The target was a PGDYG domain-containing protein from Gammaproteobacteria.

Target sequence: MKAIKHTVCVRVEFAESNGVLNTREGAVSYRQGDAMMTGPSGERWPISRQRFEATYEPATSALGQGWYCKRPLVVDARQAISEERVYLRRGEGVLQARPGDWVVTAPDGGQWVVEQDIFAQTYALLDQADG

Starting minibinder: MSELEQFREAVENKDLDKAIDLARDSELSIGEQLNELAIGFLEGKLSRAEAKLVGVNVIYQPKGVVEDEIVRYNKRKFYAAIQ

Here is the predicted structure of the unmutated complex.
């Protein structure tokens, strides 16, 4: 069945120099041009300019200047009925799906696993038909 | 020398700056790098603080598009390993 992940929007500023951003998890180095993200709870993190441009697009007018949202992604989703392993692309790892977890497939064929509770909170089913 | 061998060497030498540069500049996956850091910690080559510092940079600096679920999985596994 088809599903779409709920979009996340963040405020973005671009680094004018190299530096270090101190996060609750630790110090993260960044370079000039990187995207400096501010999340809804005020959390801050940098991502490379290349990752930012691949993942985010300018928000629609309601949020205003400096706001960017993750590009929407429509996926195929199915619930696992038994334990299964899902192999990620390019050595990203192997995930375990338990019965009830969702196995998600992107248009490019990449797969991952979303826990049942998290899927309910972060994805919306698009073409659910009564039956 | 492959990028993975360079990263492993940086870990073995406690060359944290080199490891962070590789996290940004190489084609290594998040999983590959976090695994090497966890091994370095478990083998006593890195302190927990050193492994965590490089690991946080690995998590935030990968090239290209990486799905949040993949990042979260690898992050969780890594923090459990160096706990």
């Amino acid at each position: 069945m088809k599903a779409i992940k709920h979009t996340v929007c963040v405020r973005v500023e671009f680094a004018e120099s190299n530096g270090v951003l101190n996060t609750r998890e630790g110090a993260v180095s960044y370079r000039q041009g990187d995207a400096m993200m501010t999340g809804p709870s005020g959390e801050r993190w940098p991502i490379s300019r290349q990752r930012f441009e691949a993942t985010y697009e300018p928000a629609t007018s309601a949020l205003g200047q400096g706001w960017y949202c993750k590009r929407p992604l429509v996926v195929d989703a199915r619930q696992a009925i038994s334990e299964e392993r899902v192999y990620l692309r390019r050595g990203e790892g192997v995930l375990q799906a338990r019965p009830g977890d969702w196995v998600v497939t992107a248009p490019d064929g990449g797969q991952w696993v979303v826990e049942q509770d998290i899927f309910a909170q972060t994805y919306a089913l698009l073409d659910q038909a009564d039956g | 020398m492959s990028e993975l061998e360079q990263f492993r060497e940086a870990v073995e030498n406690k060359d944290l700056d080199k490891a962070i540069d590789l996290a940004r500049d190489s084609e290594l996956s998040i999983g590959e790098q976090l695994n090497e850091l966890a091994i370095g910690f478990l083998e006593g080559k890195l302190s927990r603080a050193e492994a965590k510092l490089v690991g946080v940079n690995v998590i935030y600096q990968p090239k290209g598009v990486v799905e949040d679920e993949i990042v979260r999985y690898n992050k969780r596994k890594f923090y459990a390993a160096i706990q």

All structures and binding outcomes here are computed predictions, with no affinity measurements behind them.

Trial 1 combined V11I, L42A and N74Q, which were expected to enhance affinity and became the baseline. Binder positions 11 and 42 made no lasting target contact before or after. Gln74, in helix 5, kept the hydrogen bond that Asn74 had made to the target's Glu92 backbone, while binder Tyr73 gained contact with target Leu88. No single change could be credited.

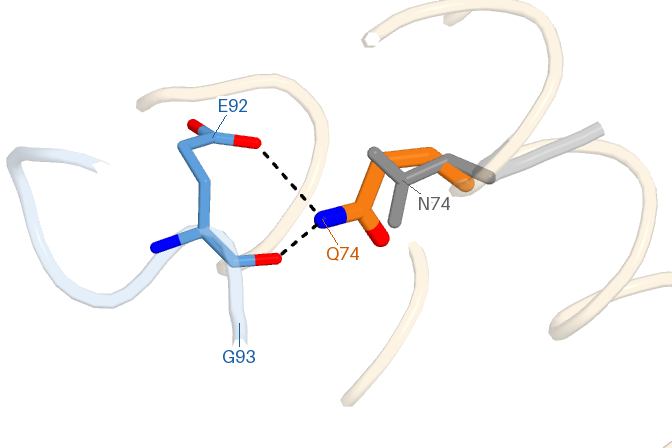
N74Q near target Glu92 and Gly93, with the old side chain gray, the new one orange and target residues blue. Only one of the repeated predictions is pictured each time, with dashes for its possible hydrogen bonds; a bond that most other predictions lack is treated as absent in the text.

With I70Y in trial 2, the modelled interaction got weaker, so isoleucine stayed. In helix 5, it had nestled against the target's Leu88 and Trp112. Tyrosine instead leaned on and hydrogen-bonded to target Glu92, probably a poor trade for that hydrophobic contact.

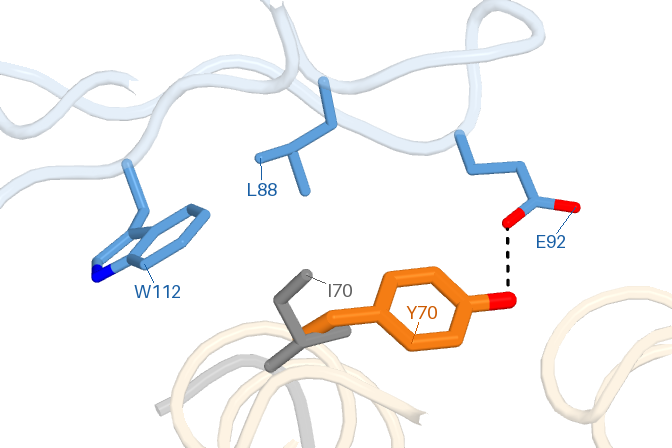
I70Y with target Leu88, Glu92 and Trp112.

Trial 3 made I20L, E27D and V56R, and was expected to be a much weaker binder. It was dropped. Val56, in helix 4, had rested on target Glu25 and Gly26. Arginine extended to Ala27 and Val28 and bonded to the Ala27 backbone, but binder Asn57 lost its own bond there, suggesting competition. Binder Tyr73 also lost its bond to target Val94. Leu20 gave up a faint contact, and Asp27 gained a backbone bond to target Arg90.

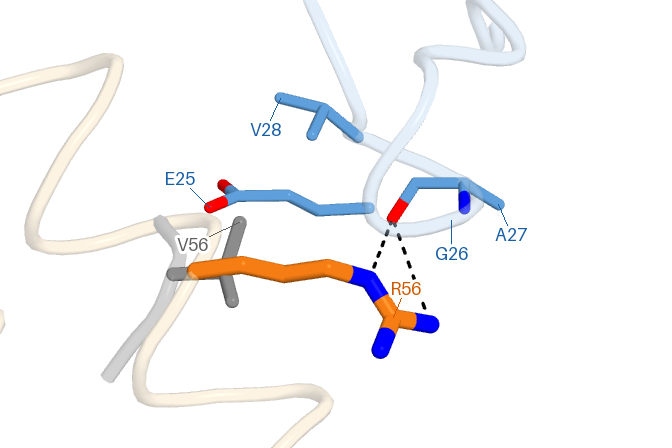
V56R with target Glu25, Gly26, Ala27 and Val28.

V56Q, Q74Y and K75N, in trial 4, were predicted to be severely damaging and were discarded. The binder could not be placed reliably, so the new contacts were unknown. The original residues had supplied contact with target Glu25 and Gly26 (Val56), a bond to the Glu92 backbone (Gln74) and a salt bridge to Glu25 (Lys75).

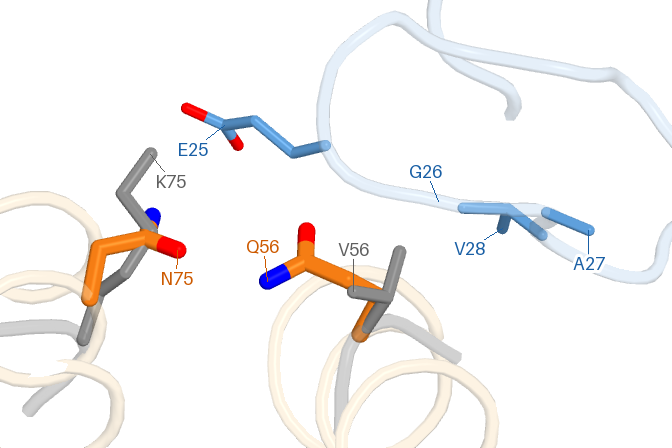
V56Q and K75N with target Glu25, Gly26, Ala27 and Val28.

In trial 5, E67R was computed to be unfavorable and was not kept. Arginine at this binder loop position still touched target Trp112 and added a salt bridge to Asp108. The contacts did not explain the setback, though a positive charge near the target's Lys5 may have contributed.

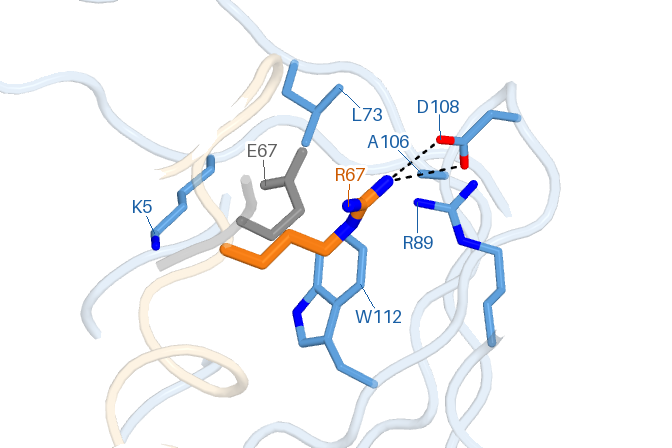
E67R with target Lys5, Asp108 and Trp112.

Trial 6 tested P62N, which was predicted to be advantageous and joined the baseline. Both residues, at the end of helix 4, only grazed target Arg51. The gains lay in helix 2, where binder Arg24 and Asp25 reached target Ser48 and Asp25 also met Gln50, although binder Glu67 left target Trp112. Removing the rigid proline perhaps let the binder settle differently.

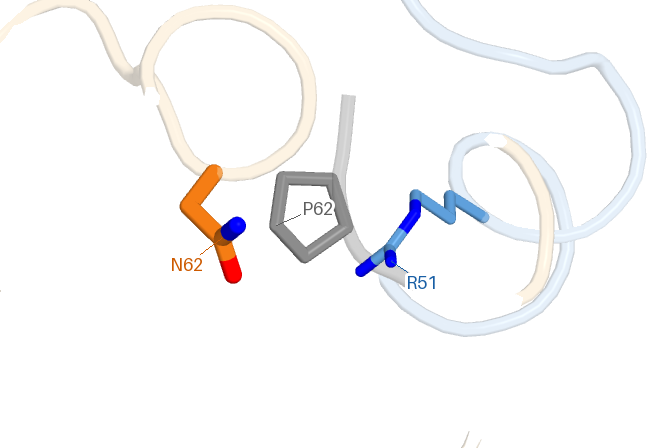
P62N beside target Arg51, with the old binder overlaid on the new pose.

G64V, in trial 7, was predicted to be tolerated without benefit, and glycine was retained. Gly64, in the loop after helix 4, had skimmed target Trp45 and Tyr56. Valine pressed against Met37, Trp45 and Ile47 and made a backbone bond to Tyr56. Binder Val65, however, lost target Val8, Val10 and Pro40, which may have cancelled the gain.

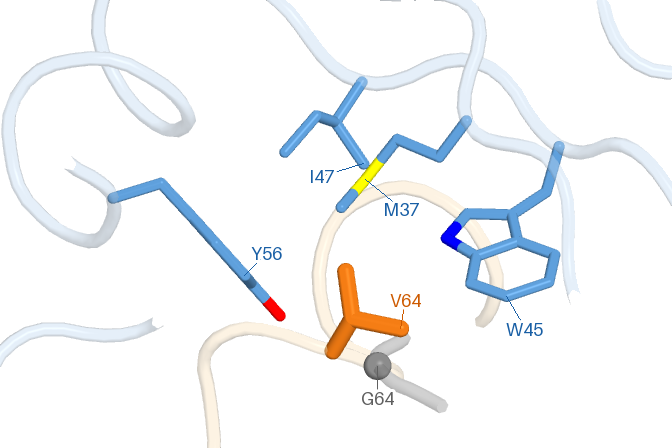
G64V with target Met37, Trp45, Ile47 and Tyr56.

Trial 8 brought Y60A, E69Q and Y79F, and the modelled interaction got stronger. All were carried forward. Tyr60, in helix 4, had hydrogen-bonded to target Thr23 and touched Glu25, Val28 and Trp45, whereas alanine touched only Val28. In helix 5, Gln69 lost close contact with target Trp112 and Val114, and Phe79 lacked the hydroxyl that had bonded to Glu25. Compensation may have come elsewhere: binder Lys63 paired with target Glu25, and the backbones of Ser26 and Gly64 bonded to target Arg51 and Tyr56, respectively.

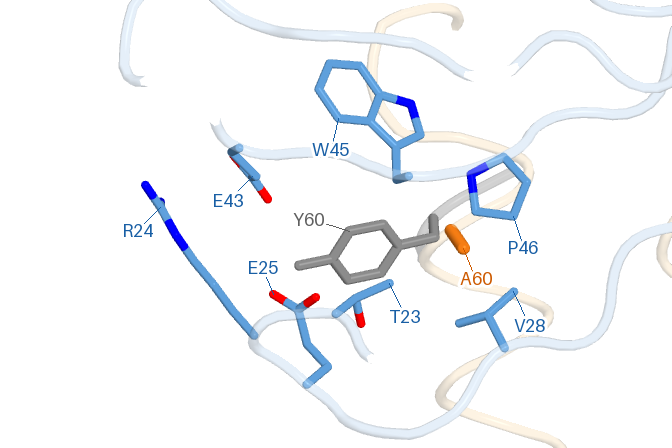
Y60A with target Thr23, Glu25, Val28 and Trp45.

D21Y, A60F and Q61W were expected to reduce affinity in trial 9, so the baseline stood. Tyr21 forfeited the salt bridge from helix 2 to target Arg31. Phe60 added target Thr23 and Trp45, while Trp61 met Pro46 but lost glutamine's contact with Ile47 and its bond to the Ser48 backbone. Binder Lys63 also let go of target Glu25. The added bulk apparently failed to replace those polar links.

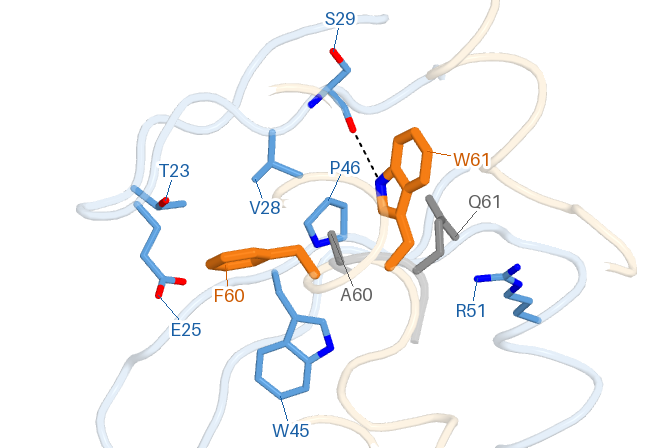
Q61W and A60F with target Thr23, Val28, Trp45, Pro46 and Arg51.

For trial 10, Q61E, E67L and Y73M together were computed to be unfavorable and were set aside. Glu61 gained a salt bridge to target Arg51, but Leu67 could not keep the one glutamate now made to target Lys5. Tyr73, in helix 5, had covered target Leu88, Gly93 and Leu95 and bonded to the Val94 backbone. Methionine merely brushed Leu88 and Glu92, a plausible source of the decline.

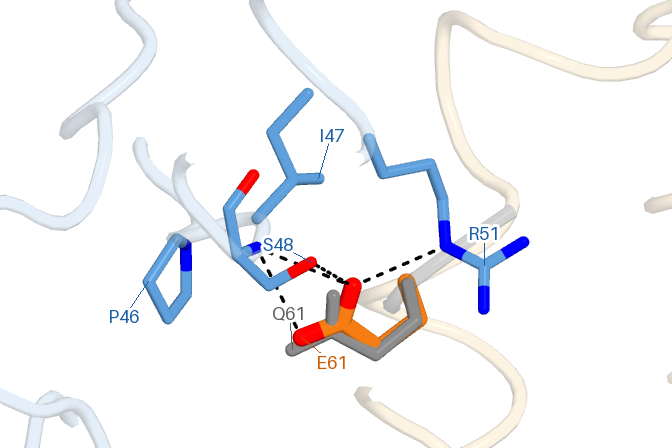
Q61E with target Pro46, Ile47, Ser48 and Arg51.

R24S left predicted affinity about level in trial 11 and was not adopted. Serine preserved the backbone bonds from helix 2 to target Ser48 and Arg51. It lost arginine's salt bridge to target Asp34, but also its closeness to the like-charged Arg31, and these effects may have offset each other.

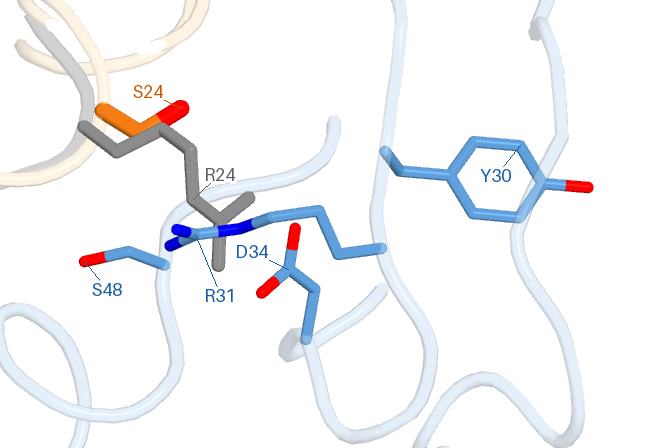
R24S with target Arg31, Asp34 and Ser48.

Trial 12 introduced V56I, A60L and Q69M, which were predicted to be tolerated but did not displace the baseline. Leu60 added target Thr23 and Glu25, and Met69 lay against Leu95, Trp112 and Val113. Against those gains, Ile56 lost target Gly26 and binder Asn57 lost target Ala27 and Val28.

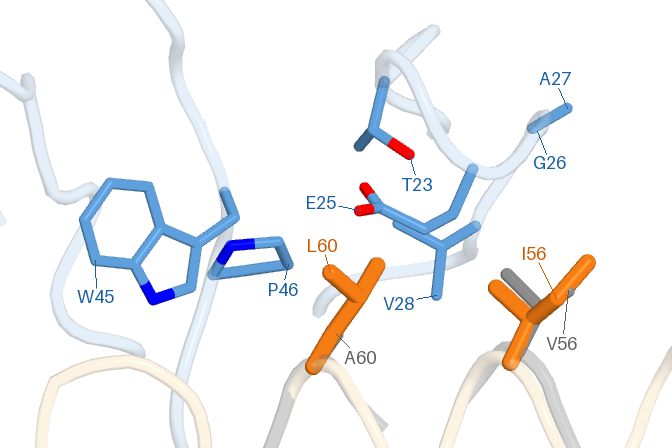
A60L and V56I with target Thr23, Glu25, Gly26 and Val28.

With S26W, S29H and Q74N, trial 13 was expected to be a weaker binder and went no further. Trp26 and Asn74 kept their predecessors' bonds to target Arg51 and Glu92. His29, in the loop after helix 2, swapped serine's bond to target Glu92 for one to Arg90. Binder Asp25 lost target Ser48 and Gln50, hinting that helix 2 had loosened.

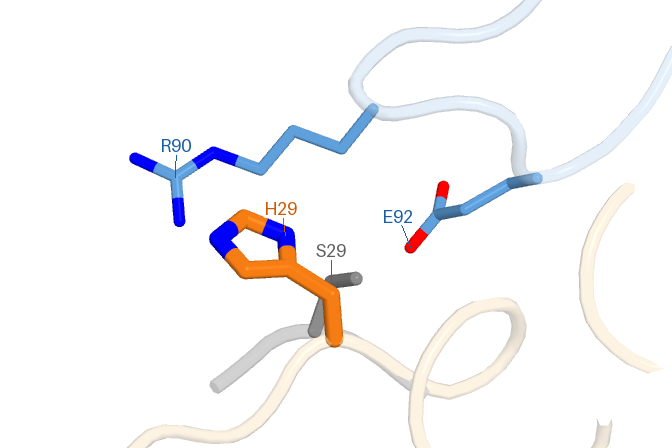
S29H with target Arg90 and Glu92.

In trial 14, E32R, K75E and F79N had little computed effect and were left out. Arg32, in helix 3, lost glutamate's salt bridge to target Arg90, along with its likely repulsion from Glu92. Glu75 broke the salt bridge to target Glu25, and Asn79 lost a marginal contact there. Neither bridge seemed essential.

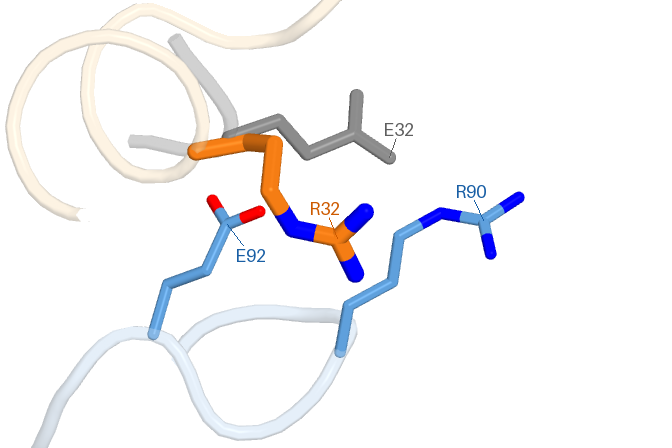
E32R with target Arg90 and Glu92.

Trial 15 paired Q6E with A60Y and E67S, and the modelled interaction stayed about as strong, leaving the baseline in place. Binder position 6 remained off the interface. Ser67 kept target Trp112 but lost Lys5. The restored Tyr60 touched target Thr23, Val28 and Trp45 and bonded to Glu25, while binder Lys63 lost its salt bridges to Glu25 and Glu43. Positions 60 and 63 may have been competing for this surface.

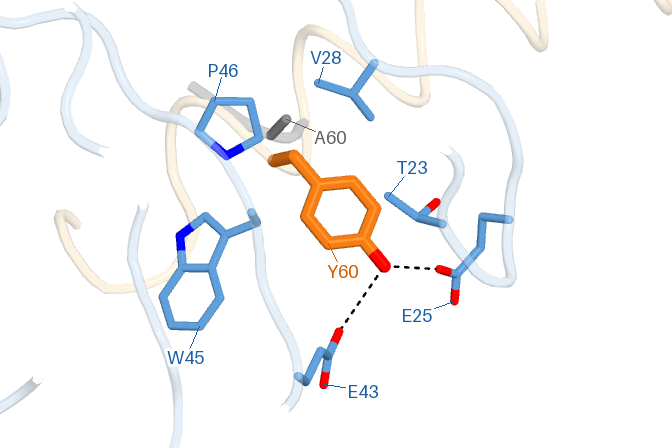
A60Y with target Thr23, Glu25, Val28, Glu43 and Trp45.

D25P, G64A and K77S were predicted to be damaging in trial 16 and were rejected. Pro25, in helix 2, lost aspartate's hydrogen bond to target Ser48, and the short Ser77, in helix 5, lost lysine's bond to the target's Glu92 backbone. Ala64 kept its bond to target Tyr56 and added Trp45, but binder Lys63 lost target Glu25. The missing polar contacts were the likeliest cost.

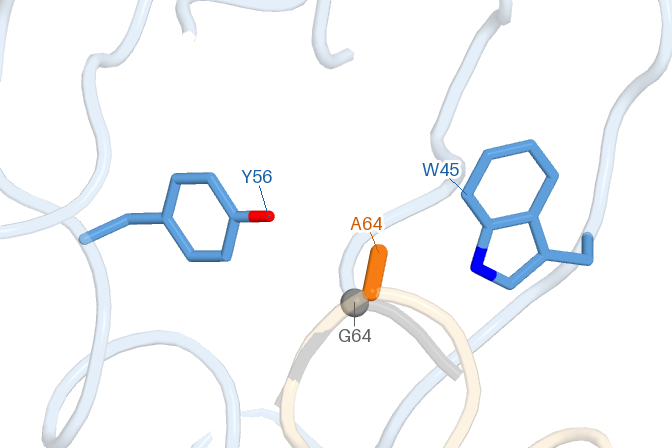
G64A with target Trp45 and Tyr56.

Trial 17 installed A60V, E67W and Q69F, which were expected to reduce affinity and were not retained. Val60 spread from target Val28 to Thr23, Glu25, Trp45 and Pro46. Trp67 traded the salt bridge to target Lys5 for nonpolar contact, and Phe69 met Trp112. Meanwhile, binder Asn57 lost its bonds to the backbones of target Ala27 and Ser29, which may have outweighed the extra packing.

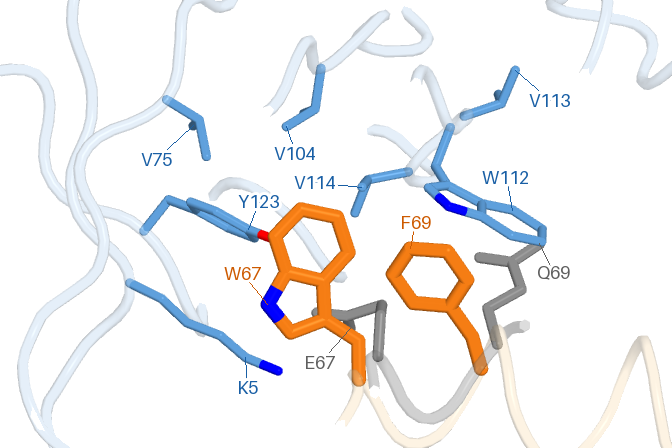
E67W and Q69F with target Lys5, Val104 and Trp112.

After E32P, I70M and Y73H in trial 18, the modelled interaction got far weaker, and the changes were discarded. Pro32 lost the salt bridge to target Arg90, Met70 moved from target Trp112 to Leu95, and His73 held none of tyrosine's contacts. Binder Lys77 also released target Glu92. Helix 5 appeared to have lost much of its grip, though no change was tested alone.

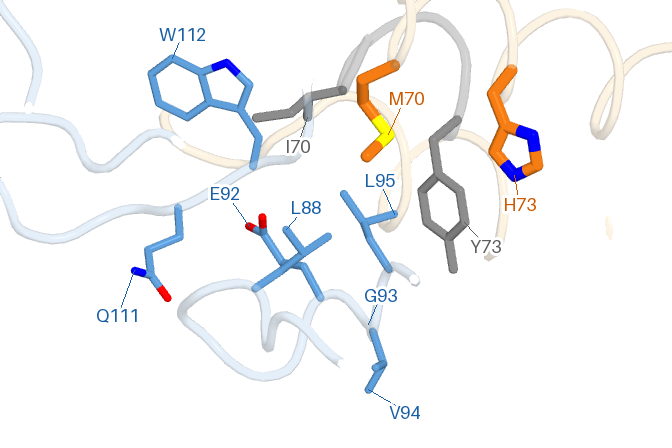
Y73H and I70M with target Leu88, Val94, Leu95 and Trp112.

The best design was that of trial 8, carrying V11I, L42A, Y60A, P62N, E69Q, N74Q and Y79F. It had a confidently modelled interface and was expected to be a much stronger binder than the start.

Final sequence: MSELEQFREAIENKDLDKAIDLARDSELSIGEQLNELAIGFAEGKLSRAEAKLVGVNVIAQNKGVVEDQIVRYQKRKFFAAIQ

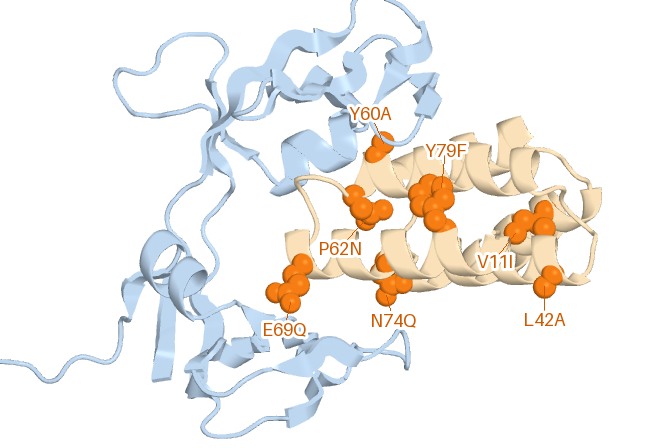
The final complex, with the target pale blue, the binder pale orange and changed side chains as orange spheres.

Overall, the predictions favored a helix 5 that met the target's hydrophobic Leu88, Leu95 and Trp112, with isoleucine at binder position 70 and tyrosine at 73. Polar side chains at 74 and 77 bonded to the target's Glu92 backbone. In helix 4, the preference was for a compact hydrophobic residue at 56, Asn57 bonding to the target backbone, and asparagine over proline at 62. Alanine sufficed at 60, apparently leaving room for Lys63 to reach target Glu25 and Glu43. Binder Asp25 and Gln61 supplied hydrogen bonds to target Ser48.

The clearest changes to avoid were tyrosine at 70 and arginine at 67, each computed to be unfavorable alone. Long polar residues at 56 and replacements for Tyr73 also looked risky, though they were tested only in combination. Extra contacts repeatedly brought no predicted gain when existing hydrogen bonds were lost alongside them.